User: The target is an Actinomycetes serine/threonine protein kinase, possibly a single domain of it.

Target sequence: MATAELKPGRGSDRPAEPTRTDVLRQFPYSWVADEEHLGGPGVESADGSLIHAGTVFRQSRRPGDSFVVRREASDGSGGTPRWAFRTDCHATALDADTTTAFVAYDDGEIVALDLDDGTVLWRHRLTIGNVTAIPTALTVSRQGRLVIGTRDGRILLCSVTT

Starting binder: GYELEIYELFGENFEGLNSPEYKFLRALFKKAAKEFAEAEEKAGDDEEGREKARAAFIKQVRRILKLIEKDEDLLAAILNQ

Here is the predicted structure of the unmutated complex.
């Protein structure tokens, strides 16, 4: 005879938007375990989507094996990437504001990506004098400035004018 | 096009907070940098640990920046490096 009815989960629930200070990479998401390593920085955007780094599993590294992707948060179909940005170098830090994702890389580059479609808005090699500085922490303020911590212990403030 | 301006809040070439009246803020930045380096060393390849290290560092620096934003003379000293 008929069993207890199946009820939908809380899929129609009002979003309790997390604050930036308590957002961690802890969201449901489908991934190809044997082909993708999801180690790396990430951030949850205001609408609950995830922007995160990772690499493609290979026996040996190849150009373009590192990526930053945006995945939709709760479409129920397993998080198909909205966009992907591929690089040779590993992302070391990542943050986003409402329009832009900012990614730091282990070759010293900072890349700004359009949050909606992942196109490069600008990219810049971080240098102090003639020496490349390797960013290992990065955040964007509400005023749009970047705060960057480097591998050699510097703390930088970066203003961007377009 | 774009233009980036980079200011050093803490590091080898920073002179804007070297005067005695800013000694407290220099100590706060030094503490943040030291704790971040220690946390990264302890985390090694542990990505969760590295994320926690970054989050703690960012929290400390944001608090210091709020103090700087309330002091126009200090902000000017940083921007005139």

Advisor: All structures and effects here come from computational prediction, with nothing measured in a lab.

User: What does Phe36Ile/Arg62His do to the binder?

Advisor: Predicted affinity falls sharply, and no reliable complex emerges. Binder Phe36 rests on target Thr136 and Ala137, while Arg62 hydrogen-bonds to target Thr139 and the Val140 backbone. The shorter replacements may not reach these partners.

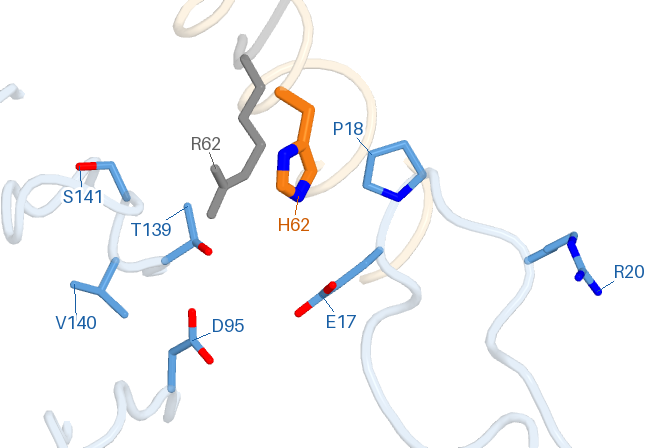
Arg62His near target Thr139 and Val140, with the old side chain gray, the new one orange and target residues blue. Here and below, any dashes link polar atoms that lie close in one sampled model; the description keeps to bonds found in a majority of the models.

User: And Glu47Val/Arg54Asn?

Advisor: This is expected to reduce affinity greatly, leaving the binder's placement uncertain. Glu47 lies against target Gly39 and Gly40. Arg54 hydrogen-bonds to the target's Thr92 backbone and touches Ala93 and Ala137, a span asparagine probably cannot cover.

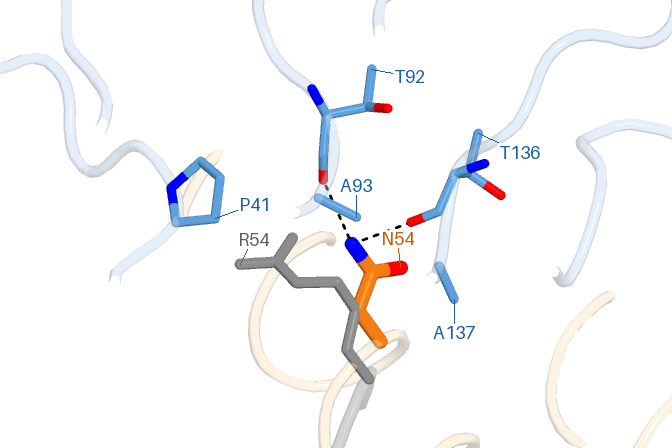
Arg54Asn beside target Thr92, Ala93 and Ala137.

User: What about Glu3Lys/Tyr7Lys/Phe36Tyr?

Advisor: The modelled interaction gets weaker. Both lysines keep the backbone hydrogen bonds to target Thr161 and Leu157, but Lys7 loses the ring's packing against Leu157, and Tyr36 only grazes target Thr136. Reduced nonpolar contact may explain the decline, though no substitution is isolated.

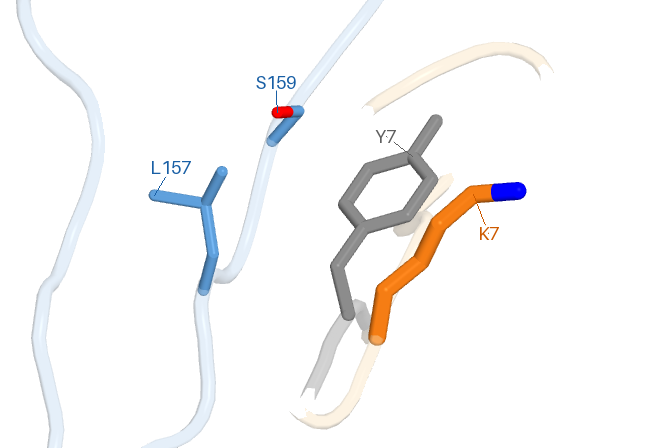
Tyr7Lys with target Leu157 and Ser159.

User: How does Leu9Ala/Glu51Arg fare?

Advisor: It is predicted to be strongly deleterious, with no dependable binding mode. Binder Leu9 covers target Ile155, Leu156 and Leu157, whereas Glu51 merely brushes target Pro41 and Gly42. Stripping the leucine down to a methyl group is the likelier cause.

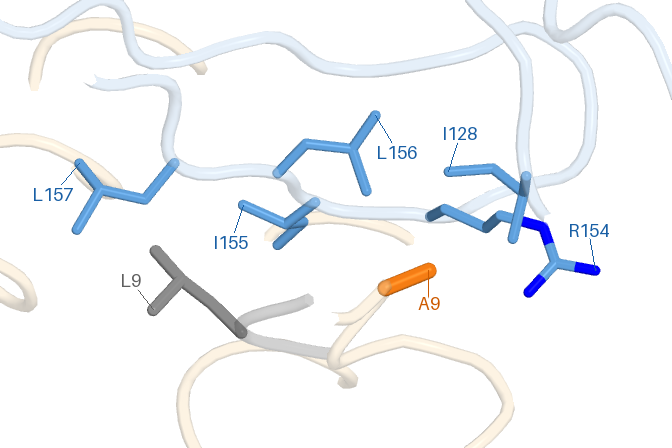
Leu9Ala, overlaid on the earlier design's pose, near target Ile155, Leu156 and Leu157.

User: What happens with Leu4Gln/Glu5Val/Ile58Thr?

Advisor: Predicted affinity drops steeply, and the complex is unresolved. Binder Leu4 nestles among target Trp122, His124, Cys158 and Val160, and Ile58 contacts target Thr139. Polar replacements probably suit these sites poorly. Binder Glu5 pairs with target Ser159 through its backbone, which valine could in principle also do.

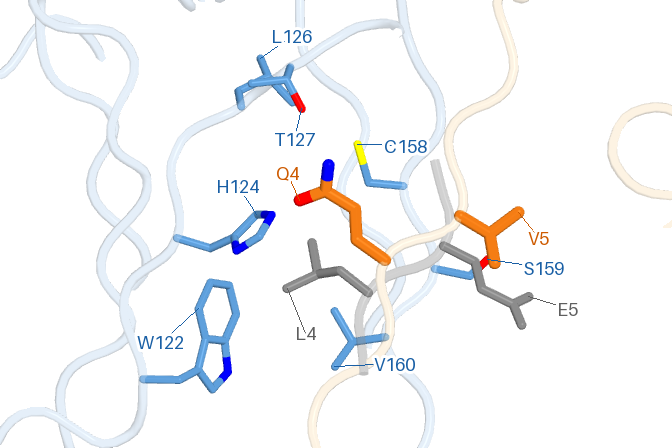
Leu4Gln/Glu5Val beside target Trp122, His124, Ser159 and Val160.

User: And Glu3Arg/Glu5Asn/Leu65Tyr?

Advisor: This variant is predicted to strengthen binding and becomes the current lead. Arg3 and Asn5 preserve the backbone pairing, and Asn5 adds a hydrogen bond to target Thr161. Where Leu65 hardly reached target Val147, the larger tyrosine lies against Ser141, Val147 and Leu157. Binder Ile58 also gains contact with target Ala137 and Leu138. Any of these could contribute.

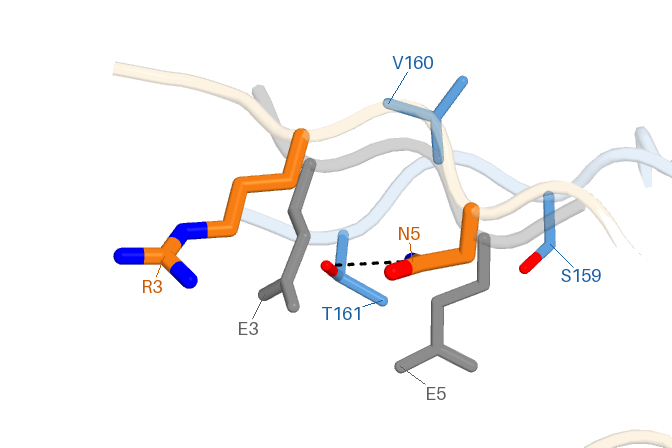
Glu3Arg/Glu5Asn alongside target Ser159, Val160 and Thr161.

User: What does Glu8Asn/Phe57His do to that lead?

Advisor: The modelled interaction gets much weaker, with no convincing arrangement. Glu8 leans on target Leu156, and Phe57 covers target Ala137, Gly149 and Ile155. Histidine's smaller, polar ring is probably a poor match for that nonpolar patch.

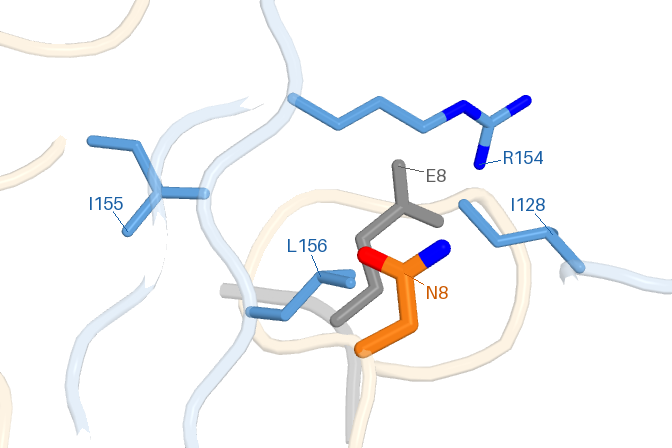
Glu8Asn near target Arg154 and Leu156.

User: How about Ile6Val/Phe36Tyr?

Advisor: Predicted affinity rises, making this the current lead. Val6 retains isoleucine's contacts with target Leu126, Leu156 and Cys158. Tyr36 still rests on target Ala137 and now hydrogen-bonds to Thr136, including its backbone, presumably through the added hydroxyl. Those bonds may explain the gain, but Tyr36 lacked them in the earlier lysine-bearing variant, so context seems to matter.

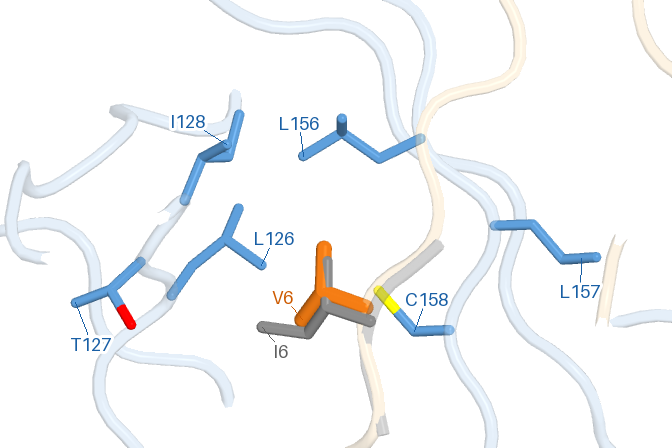
Ile6Val among target Leu126, Leu156 and Cys158.

User: What is the effect of Leu9Asn/Phe10Leu?

Advisor: A large loss of affinity is expected, and the binder has no trustworthy position. Both original residues pair with the backbone of target Ile155 and cover its side chain. Asparagine brings an amide to a greasy surface, while leucine offers less area than phenylalanine.

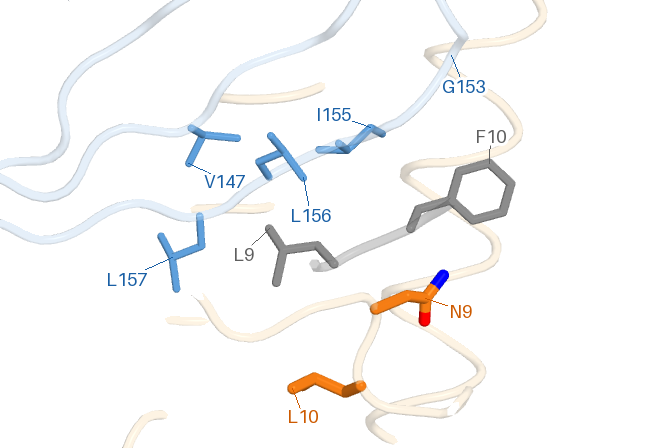
Leu9Asn/Phe10Leu, superimposed on the earlier design's pose, near target Ile155 and Leu157.

User: And Val6Ala/Arg54Gly/Glu69Thr?

Advisor: It is predicted to weaken binding greatly, and the binder shifts. Ala6 only skims the site valine filled, and Gly54 gives up the lead's contacts with target Thr136 and Ala137. Thr69 meets target Thr139 and Val147, where glutamate had little contact, but binder Tyr7 and Leu9 lose their packing on target Leu157. Smaller side chains at 6 and 54 may anchor the binder less well.

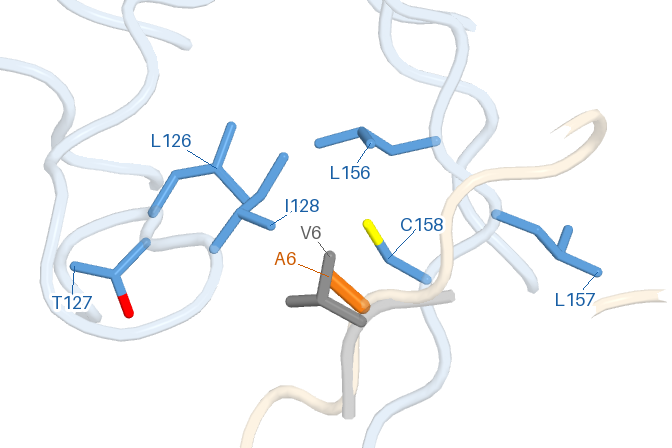
Val6Ala with target Leu126, Leu156 and Cys158.

User: What about Val6Thr/Leu9Ile/Leu75Phe?

Advisor: Predicted affinity falls a long way, with no clear docking. Thr6 would put a hydroxyl near target Leu126 and Leu156, and Ile9 changes the branching of a well-packed leucine. Leu75 scarcely meets target Arg145 and Leu157, so contacts say little about phenylalanine there.

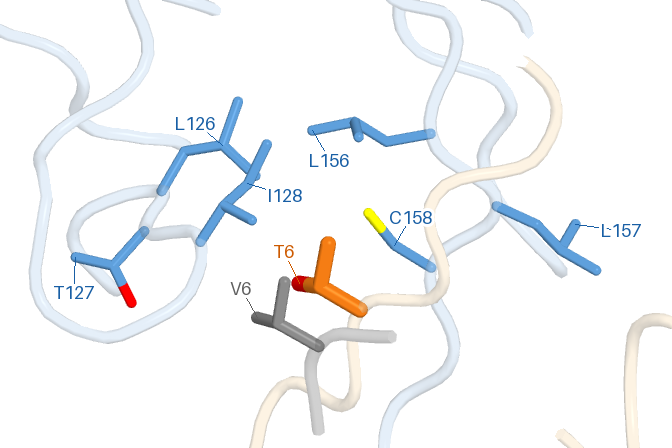
Val6Thr near target Leu126, Leu156 and Cys158.

User: How does Glu8Thr/Tyr65Trp/Leu75Ser compare?

Advisor: The combination is predicted to be highly deleterious, and no credible complex forms. Tryptophan may be too bulky for tyrosine's place against target Ser141, Val147 and Leu157. Thr8 could also lose contact with target Leu156, and Ser75 might loosen the binder's own fold.

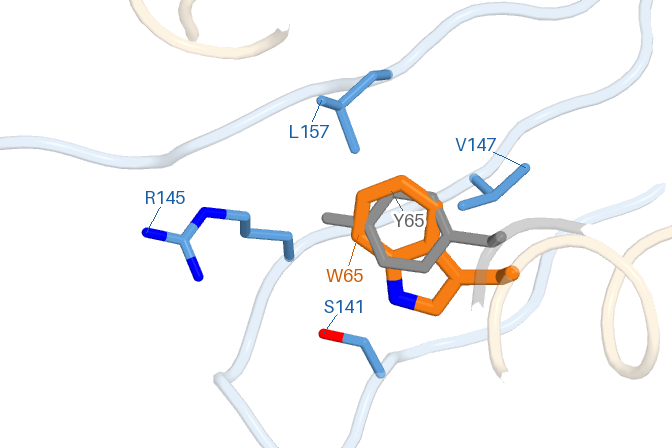
Tyr65Trp beside target Ser141, Val147 and Leu157.

User: And Arg3Tyr/Val6Leu/Tyr36Gln?

Advisor: The modelled interaction weakens severely, leaving the geometry in doubt. Gln36 removes the ring that rests on target Ala137 and positions a hydroxyl by Thr136. Leu6 may fit less well than the beta-branched valine or isoleucine. Arg3 bonds to target Thr161 through its backbone, so tyrosine's effect is unclear.

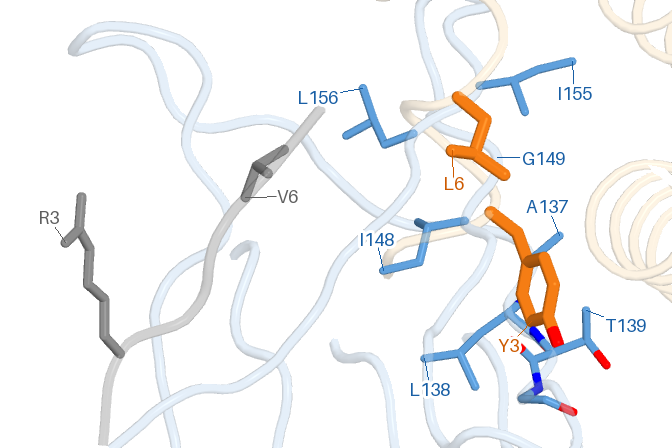
Arg3Tyr/Val6Leu, laid over the earlier design's pose, with target Ala137, Thr139, Ile155 and Leu156.

User: What does Tyr36Val/Arg54Thr do?

Advisor: It is expected to reduce affinity substantially, without a settled binding mode. Both original side chains converge on target Thr136 and Ala137. The short replacements probably leave that patch uncovered, and valine cannot supply tyrosine's hydrogen bonds.

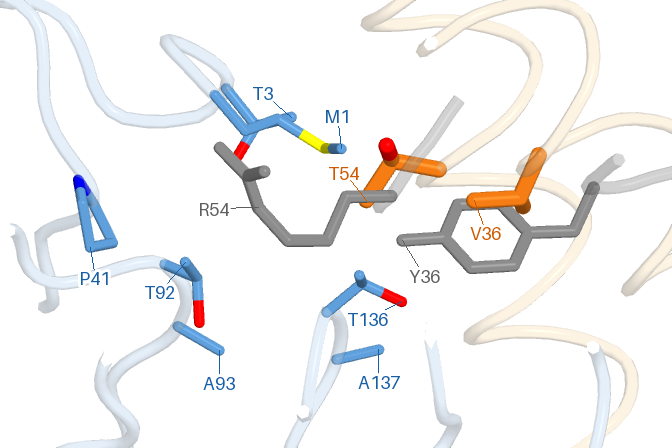
Tyr36Val/Arg54Thr near target Thr136 and Ala137.

User: What about Arg3Lys/Ala33Glu/Arg54Val?

Advisor: Predicted binding is far weaker, and the placement is unreliable. Lys3 is a conservative change that kept its backbone bond in an earlier variant. More plausibly, Glu33 crowds a charge against target Gly153 and Ile155, which alanine just brushes, or Val54 falls short of target Thr136 and Ala137.

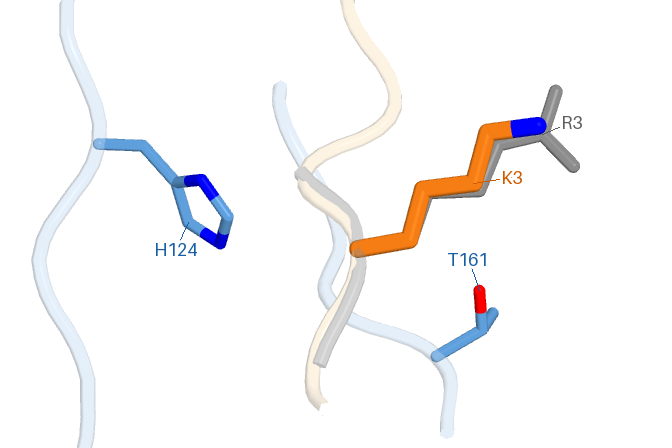
Arg3Lys with target His124 and Thr161.

User: And Leu4Ile/Asn5Thr?

Advisor: Predicted affinity falls markedly. Ile4 still touches target Trp122 and His124 but trades Cys158 for Val160. Thr5 keeps the backbone pairing with target Ser159 and loses the hydrogen bond to Thr161. Further along, binder Val6 and Leu9 lose packing, and Phe10 loses its backbone bond to target Ile155, suggesting that these substitutions disturb the whole strand.

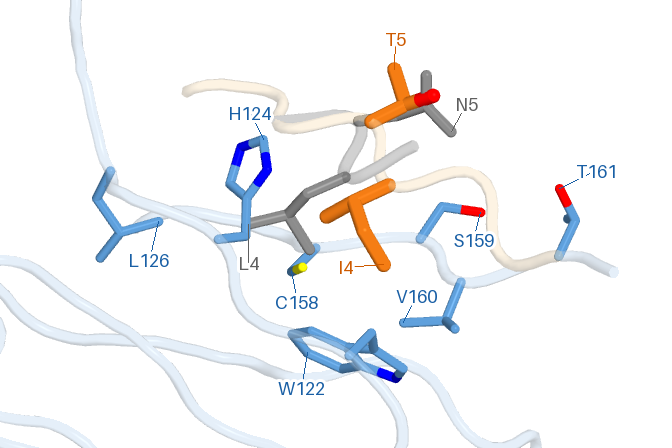
Leu4Ile/Asn5Thr beside target Trp122, His124, Cys158 and Thr161.

User: Which design is best overall?

Advisor: The current lead, carrying Glu3Arg/Glu5Asn/Ile6Val/Phe36Tyr/Leu65Tyr, has a confidently modelled interface and is predicted to bind much more strongly than the starting binder.

Final sequence: GYRLNVYELFGENFEGLNSPEYKFLRALFKKAAKEYAEAEEKAGDDEEGREKARAAFIKQVRRIYKLIEKDEDLLAAILNQ

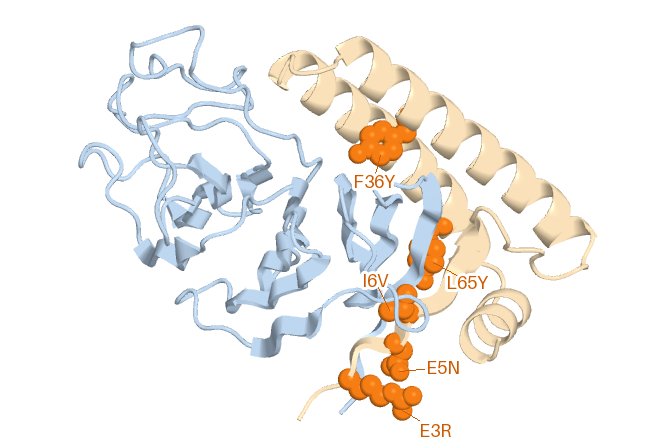
The final complex, with the target pale blue, the binder pale orange and side chains that differ from the start as orange spheres.

User: What does this target want from a binder?

Advisor: The predictions favor a binder strand whose residues 3, 5, 7, 9 and 10 pair with the target backbone from Ile155 to Thr161. Its side chains should match the nonpolar surface there: leucine at 4 and 9, valine or isoleucine at 6, and aromatic rings at 7 and 10. Asparagine at 5 can add a hydrogen bond to target Thr161.

From the binder's helices, they favor Tyr36 and a long Arg54 over target Thr136 and Ala137, Phe57 and Ile58 for nonpolar packing, Arg62 bonding to target Thr139 and Val140, and Tyr65 against target Val147 and Leu157.

They disfavor shortening these anchors, making the nonpolar ones polar, or changing the branching at 4 and 9. Because every variant combines substitutions, each single-position preference remains an inference.